Substitutions in a minibinder against Crl

The target is the bacterial sigma factor-binding protein Crl.

Target sequence: MSEGVSYKRLLRKFLAIGPYLREEQCREGCYRFDCLSVCVSAKPAPDRREFWGWWLTLEQEERAFTYHYQFGFYDVEGVWQEKALPKKHQDEVERTLNQFYERLSALLGDLECQLIPAEHLAQERVITAA

Starting binder sequence: SYIRLFLKGLSKKEREKLEEFSKNQIKILDEKIKKAEGEDKEIYEAIKEIFEETVIQAAFKRRMEEQQ

In silico complex, binder last:
Amino acid sequence: MSEGVSYKRLLRKFLAIGPYLREEQCREGCYRFDCLSVCVSAKPAPDRREFWGWWLTLEQEERAFTYHYQFGFYDVEGVWQEKALPKKHQDEVERTLNQFYERLSALLGDLECQLIPAEHLAQERVITAA
Amino acid sequence: SYIRLFLKGLSKKEREKLEEFSKNQIKILDEKIKKAEGEDKEIYEAIKEIFEETVIQAAFKRRMEEQQ
């Protein structure tokens, strides 16, 4: 019962940090975010464009939030495809992820919660930028 | 963009109408941009970008819903 109220307040706070939250894919203790960071090509009509970006999942255990993420793109059908980023887009996609991470970290810090990388996340993927 | 937050408050039918409306506005703006110059052209291009983002986000949400 109190967990349902806490869930709704967290969703509102996550929505406030930027346009990242995929609310329809969230549930108690599991929050999903993404970013359409850079367009593959602007030549197709807007409803057929593909985007490189990232998916990030937070899993909650009490006051600790564990994150993991993937790089990839949304294809023309809107289906997520995990894939290594082309070198020419790495900087911009990583910039958008770092921007999100800074906002998320600040929010969770204000809530006196921890933000922790998932154990299976490779060390070079752990976000250290501020 | 915050357009995807705005779309959250709309029904499926409203989002579909907005998507179609936005596509039509892009066509109209393309013609205005061809004839415009200076500051007017920049304004039309900025407005077009808003409708393009709206189409992107609305189409994306529609396709995700179709997969469920």

Nothing here was measured in an assay; all structures and effects on binding are model predictions.

1. With E52R, the binder is predicted to hold the target more loosely than the starting design, which remains the parent sequence. Binder E52, on helix 3, rests against target P46 and forms a salt bridge with target R49. The mutant cannot be placed reliably on the target, so its contacts are unknown. Arginine is longer than glutamate and positively charged, and it may fit poorly beside that proline and a like charge.

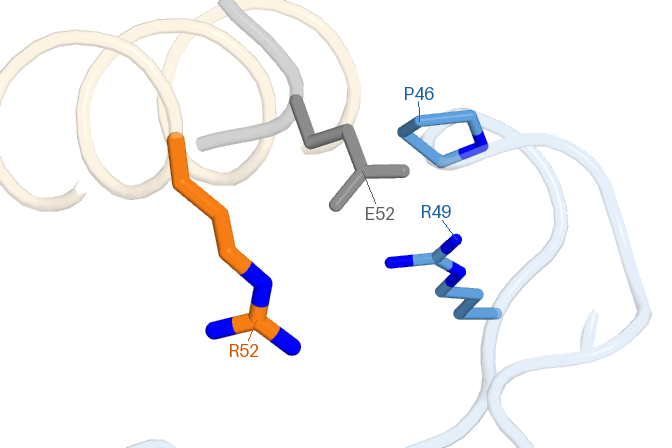
Close-up of E52R, with the old side chain in gray, the new one in orange and target residues P46 and R49 in blue. Only one of the repeated predictions is pictured each time, with dashes for its possible hydrogen bonds; only those that persist from model to model count as bonds in the text.

2. Checked in silico, R63E looks like a downgrade. In the parent sequence, R63 on helix 3 hydrogen-bonds to the backbone of target D47 and V76 and lies against target E77. The mutant has no dependable binding pose. Glutamate cannot donate hydrogen bonds as arginine does, and its negative charge probably sits badly among these acidic target residues, so R63 stays.

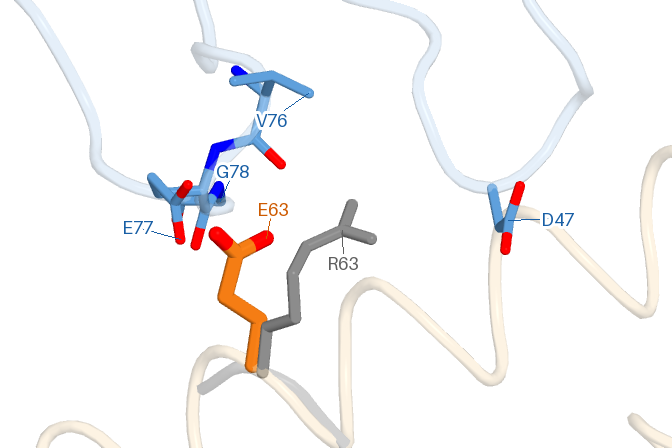
R63E laid onto the earlier design's pose, with target D47, V76, E77 and G78.

3. The double mutant carrying R4D and V55H is expected to bind worse, and neither substitution is kept. Binder R4, on helix 1, lies against target P19, Y20 and R22, hydrogen-bonds to the backbone of Y20 and pairs with target D34. Binder V55, on helix 3, touches target P46 and D47. The model settles on no convincing complex for the mutant. Aspartate may repel target D34, or histidine may crowd the other site, but the two effects cannot be separated.

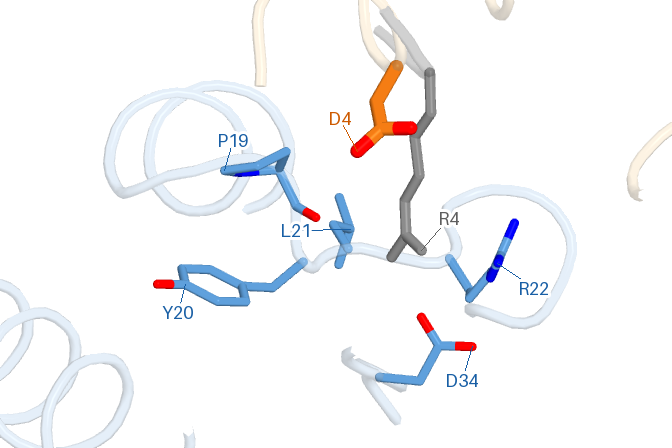
R4D laid onto the earlier design's pose, with target P19, Y20, L21, R22 and D34.

4. The binder with E52W is a weaker predicted hit than the parent sequence and is set aside. Where glutamate meets target P46 and R49, tryptophan yields no trustworthy arrangement to inspect. Its large, rigid ring may be hard to accommodate against this target loop.

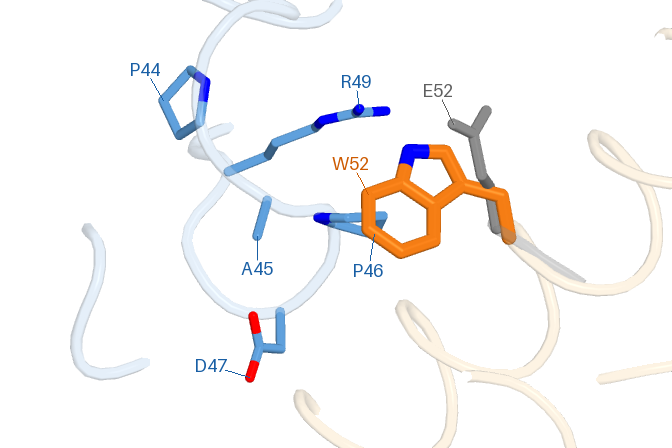
E52W laid onto the earlier design's pose, with target P44, A45, P46, D47 and R49.

5. With R4K, the binder is modelled to hold the target much as the parent sequence does. Lysine keeps the salt bridge to target D34, the packing against target P19, Y20 and R22, and the backbone hydrogen bond to Y20. It adds a bond to the backbone of target P19, while binder F60 loses touch with target G78. Either long, positive side chain seems to serve here, and R4 is retained.

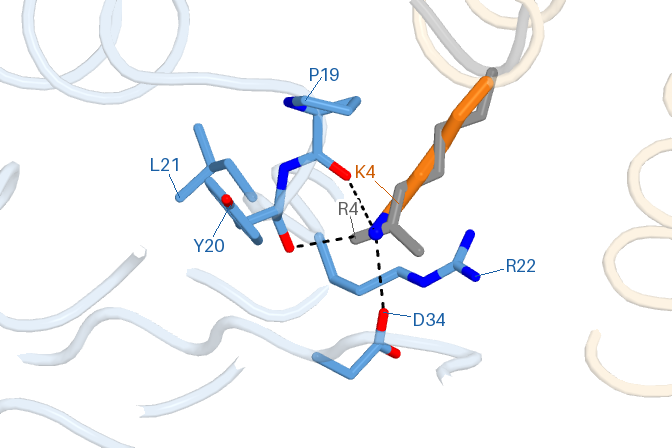
Close-up of R4K with target P19, Y20, L21, R22 and D34.

6. In silico, T54V looks like an upgrade, and it joins the parent sequence. Neither threonine nor valine at this helix 3 position makes a lasting contact with the target, so the interface does not explain the gain. Replacing a hydroxyl with a methyl group might improve the binder's own packing.

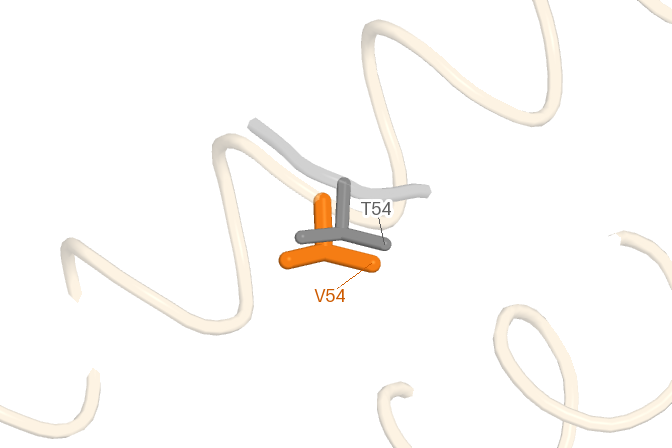
Close-up of T54V, with no target residue near enough to be drawn.

7. The M64I mutant is expected to bind about the same, so M64 stays. On helix 3, both methionine and isoleucine lean on target R22. That contact appears to accept either a flexible or a branched nonpolar side chain.

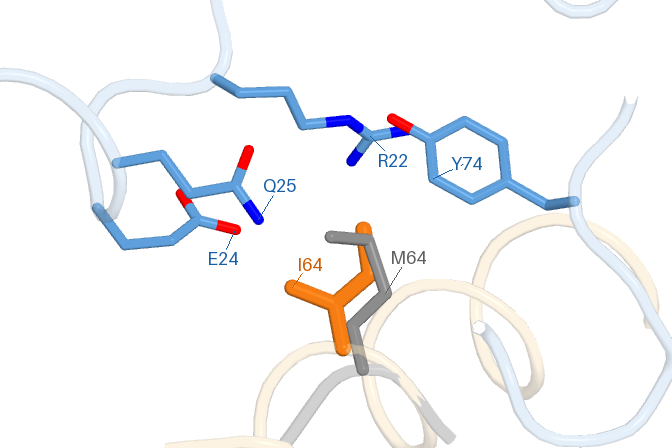
Close-up of M64I with target R22, E24, Q25 and Y74.

8. The binder with E52F is a far weaker predicted hit than the parent sequence and is dropped. Glutamate's contacts with target P46 and R49 give way to a complex too uncertain to interpret. Arginine, tryptophan and phenylalanine differ in charge but are all large, which suggests that bulk is unwelcome at this position.

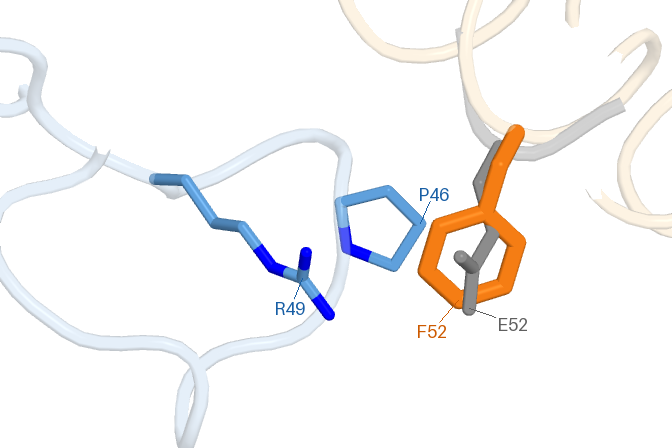
Close-up of E52F with target P46 and R49.

9. With R4P, predicted binding is looser, and the parent sequence stands. Its R4 now hydrogen-bonds to the backbone of target P19, Y20, L21 and D34, besides forming the D34 salt bridge. The mutant finds no reliable placement. Proline offers neither charge nor a hydrogen-bond donor, so it probably cannot sustain this network, and it may also disturb helix 1.

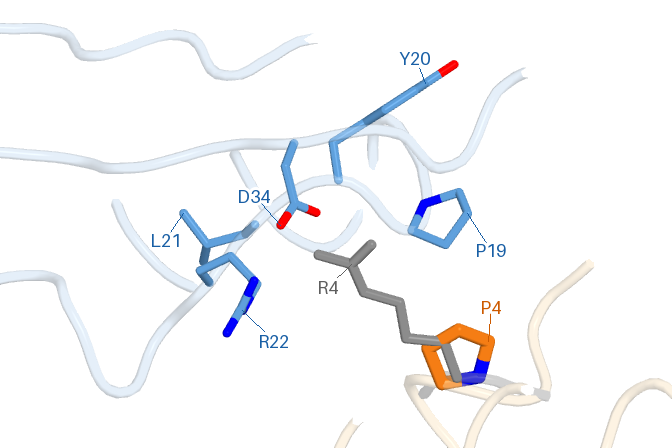
Close-up of R4P with target P19, Y20, L21, R22 and D34.

10. Checked computationally, K61H looks like an improvement and is carried forward. Binder K61, on helix 3, only grazes target E24, and histidine has no persistent target contact. The contacts therefore leave this gain unexplained.

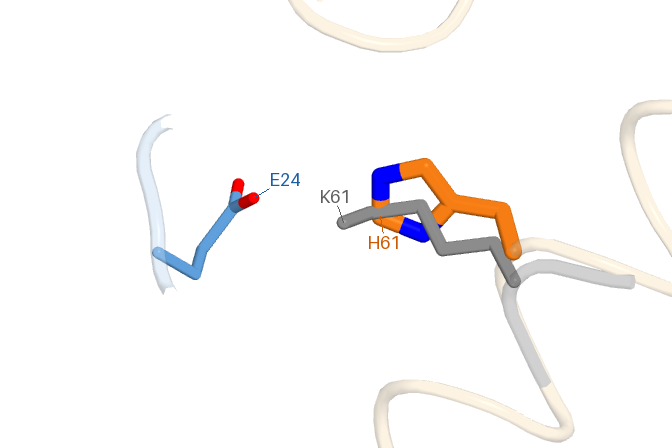
Close-up of K61H with target E24.

11. The R63A mutant is predicted to bind worse and is not kept. Alanine touches target Y74 but gives up arginine's hydrogen bonds to the backbone of target D47 and V76, along with its packing against target V76 and E77. A small nonpolar contact apparently cannot replace a long donor that reaches both loops.

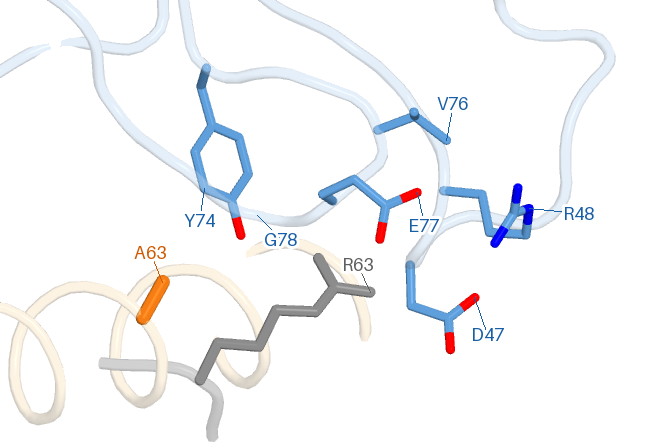
Close-up of R63A with target D47, R48, Y74, V76, E77 and G78.

12. The binder with Q67H is a weaker computed hit than the parent sequence, so Q67 remains. Near the end of helix 3, histidine preserves glutamine's hydrogen bond to the backbone of target E77 and adds packing against target V79. These contacts do not account for the loss, a reminder that an extra contact need not improve a design.

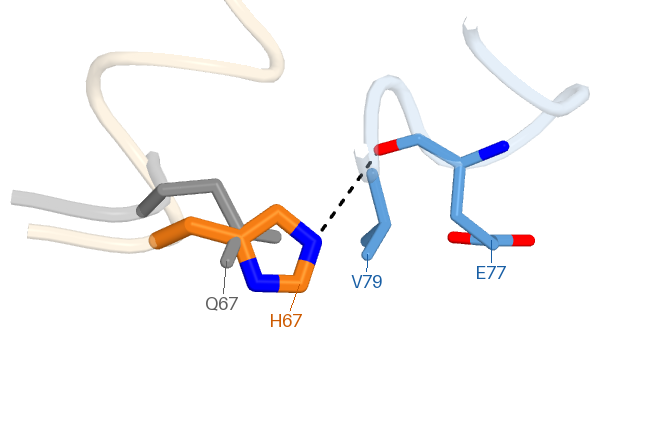
Close-up of Q67H with target E77 and V79.

13. With K23R, the binder is predicted to hold the target far more loosely, and K23 stays. This helix 2 lysine both lies against target D47 and forms a salt bridge with it. Arginine keeps the bridge but loses the packing. Its broad, flat head may fit less well, although so modest a change in contacts hardly explains so large a drop.

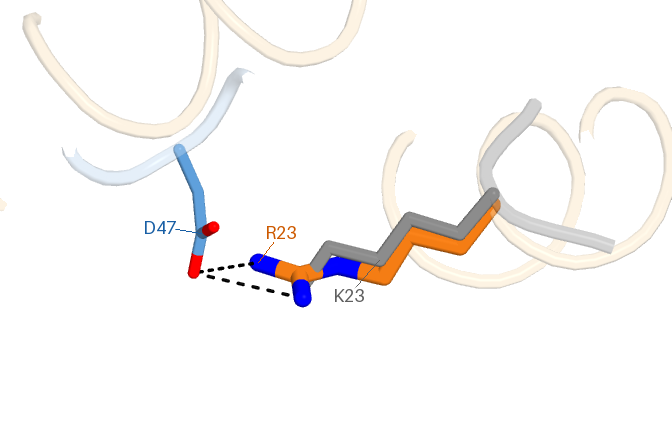
Close-up of K23R with target D47.

14. In silico, R63K looks like an upgrade, and it enters the parent sequence. Lysine retains the hydrogen bonds to the backbone of target D47 and V76 and the packing against target V76 and E77, and it also reaches target G78. Together with the glutamate and alanine mutants, this suggests that the site needs a long, positive donor, with the slimmer lysine fitting more snugly.

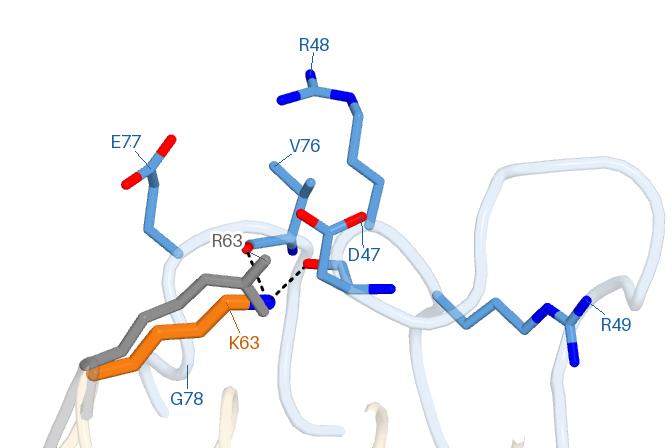
Close-up of R63K with target D47, R48, R49, V76, E77 and G78.

15. The E52T mutant is expected to bind about as well as the parent sequence, which keeps E52. Threonine still rests on target P46 but makes no salt bridge to target R49. That bridge thus seems dispensable, at least in this background, and the earlier losses at this position more likely reflect oversized side chains.

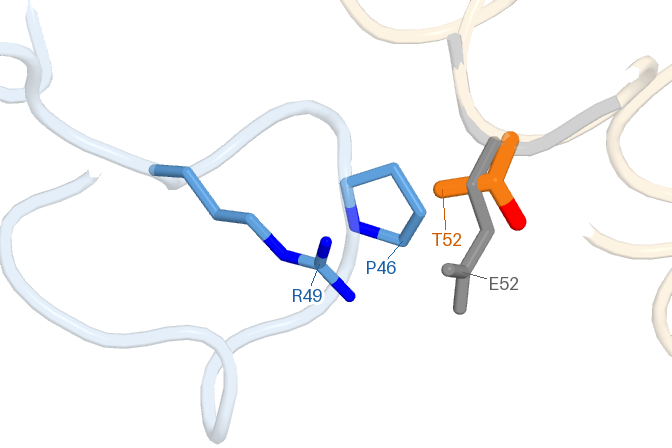
Close-up of E52T with target P46 and R49.

16. The binder with K8Q and A59S is a stronger predicted hit, and both substitutions are carried forward. On helix 1, position 8 trades salt bridges with target E23 and E24 for hydrogen bonds to the backbone of target L21 and E23. On helix 3, serine touches target D47 just as alanine does. Elsewhere, binder M64 regains contact with target R22, and binder E65 comes near the like-charged target E24. Glutamine's amide may suit that stretch of backbone, but neither substitution can be credited alone.

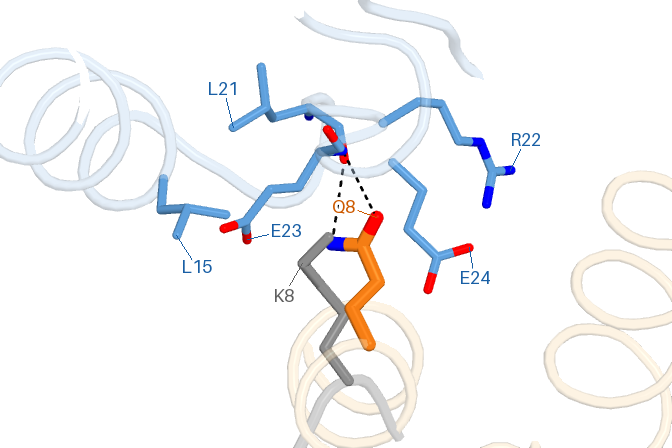
Close-up of K8Q with target L15, L21, R22, E23 and E24.

17. Checked in silico, Q8W looks like a downgrade, so Q8 stays. Tryptophan lies against target L15 and E23 and hydrogen-bonds to E23, but glutamine's bonds to the backbone of target L21 and E23 disappear. The added surface seems a poor exchange for them.

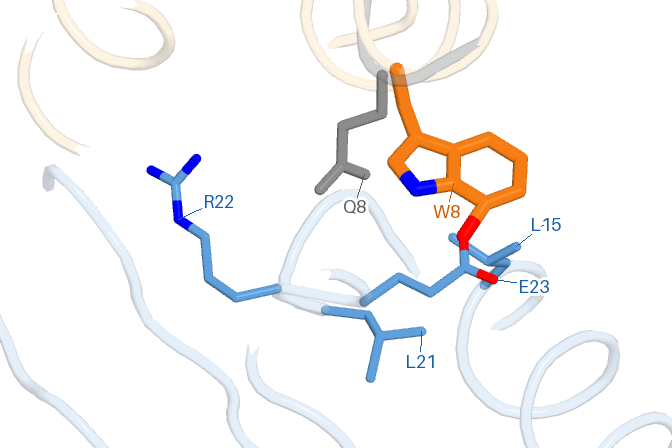
Close-up of Q8W with target L15, L21, R22 and E23.

The best design overall carries K8Q, T54V, A59S, K61H and R63K. It is predicted to bind far better than the starting design, and its interface is modelled with confidence.

Final binder sequence: SYIRLFLQGLSKKEREKLEEFSKNQIKILDEKIKKAEGEDKEIYEAIKEIFEEVVIQASFHRKMEEQQ

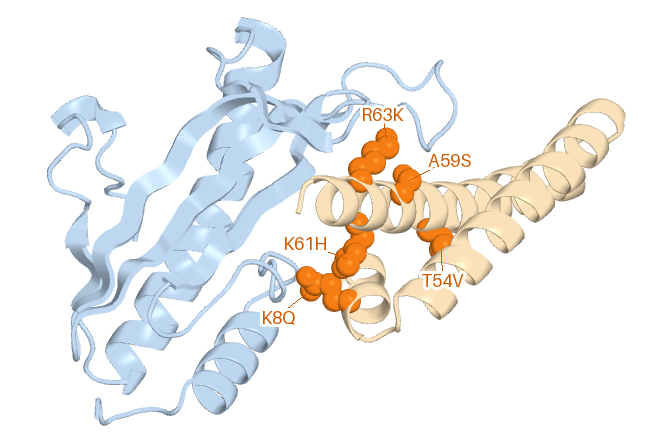
The whole final complex, with the target in pale blue, the binder in pale orange and the side chains that differ from the start as orange spheres.

Against Crl, the predictions favor side chains that hydrogen-bond to the backbone of the target's loops. On helix 1, that means arginine or lysine at position 4, reaching target P19 and Y20 and pairing with target D34, and glutamine at position 8, whose gain is seen only alongside S59. On helix 3, it means lysine at 63 for target D47 and V76, and glutamine at 67 for target E77 and G78. Helix 2 contributes a lysine at 23 to pair with target D47.

Nonpolar contacts in the model come from binder V55 and I56 around target P46, and from binder F60 against target R22, L36, Y74 and G78, though none of these is varied alone. Binder position 52 accepts glutamate or threonine, while V54 and H61 are favored without lasting target contact. The predictions argue against large side chains at 52, proline and possibly aspartate at 4, glutamate or alanine at 63, tryptophan at 8, histidine at 67 and arginine at 23. Matching the charge is only a beginning, since lysine and arginine perform alike at position 4 but lysine is preferred at 23 and 63.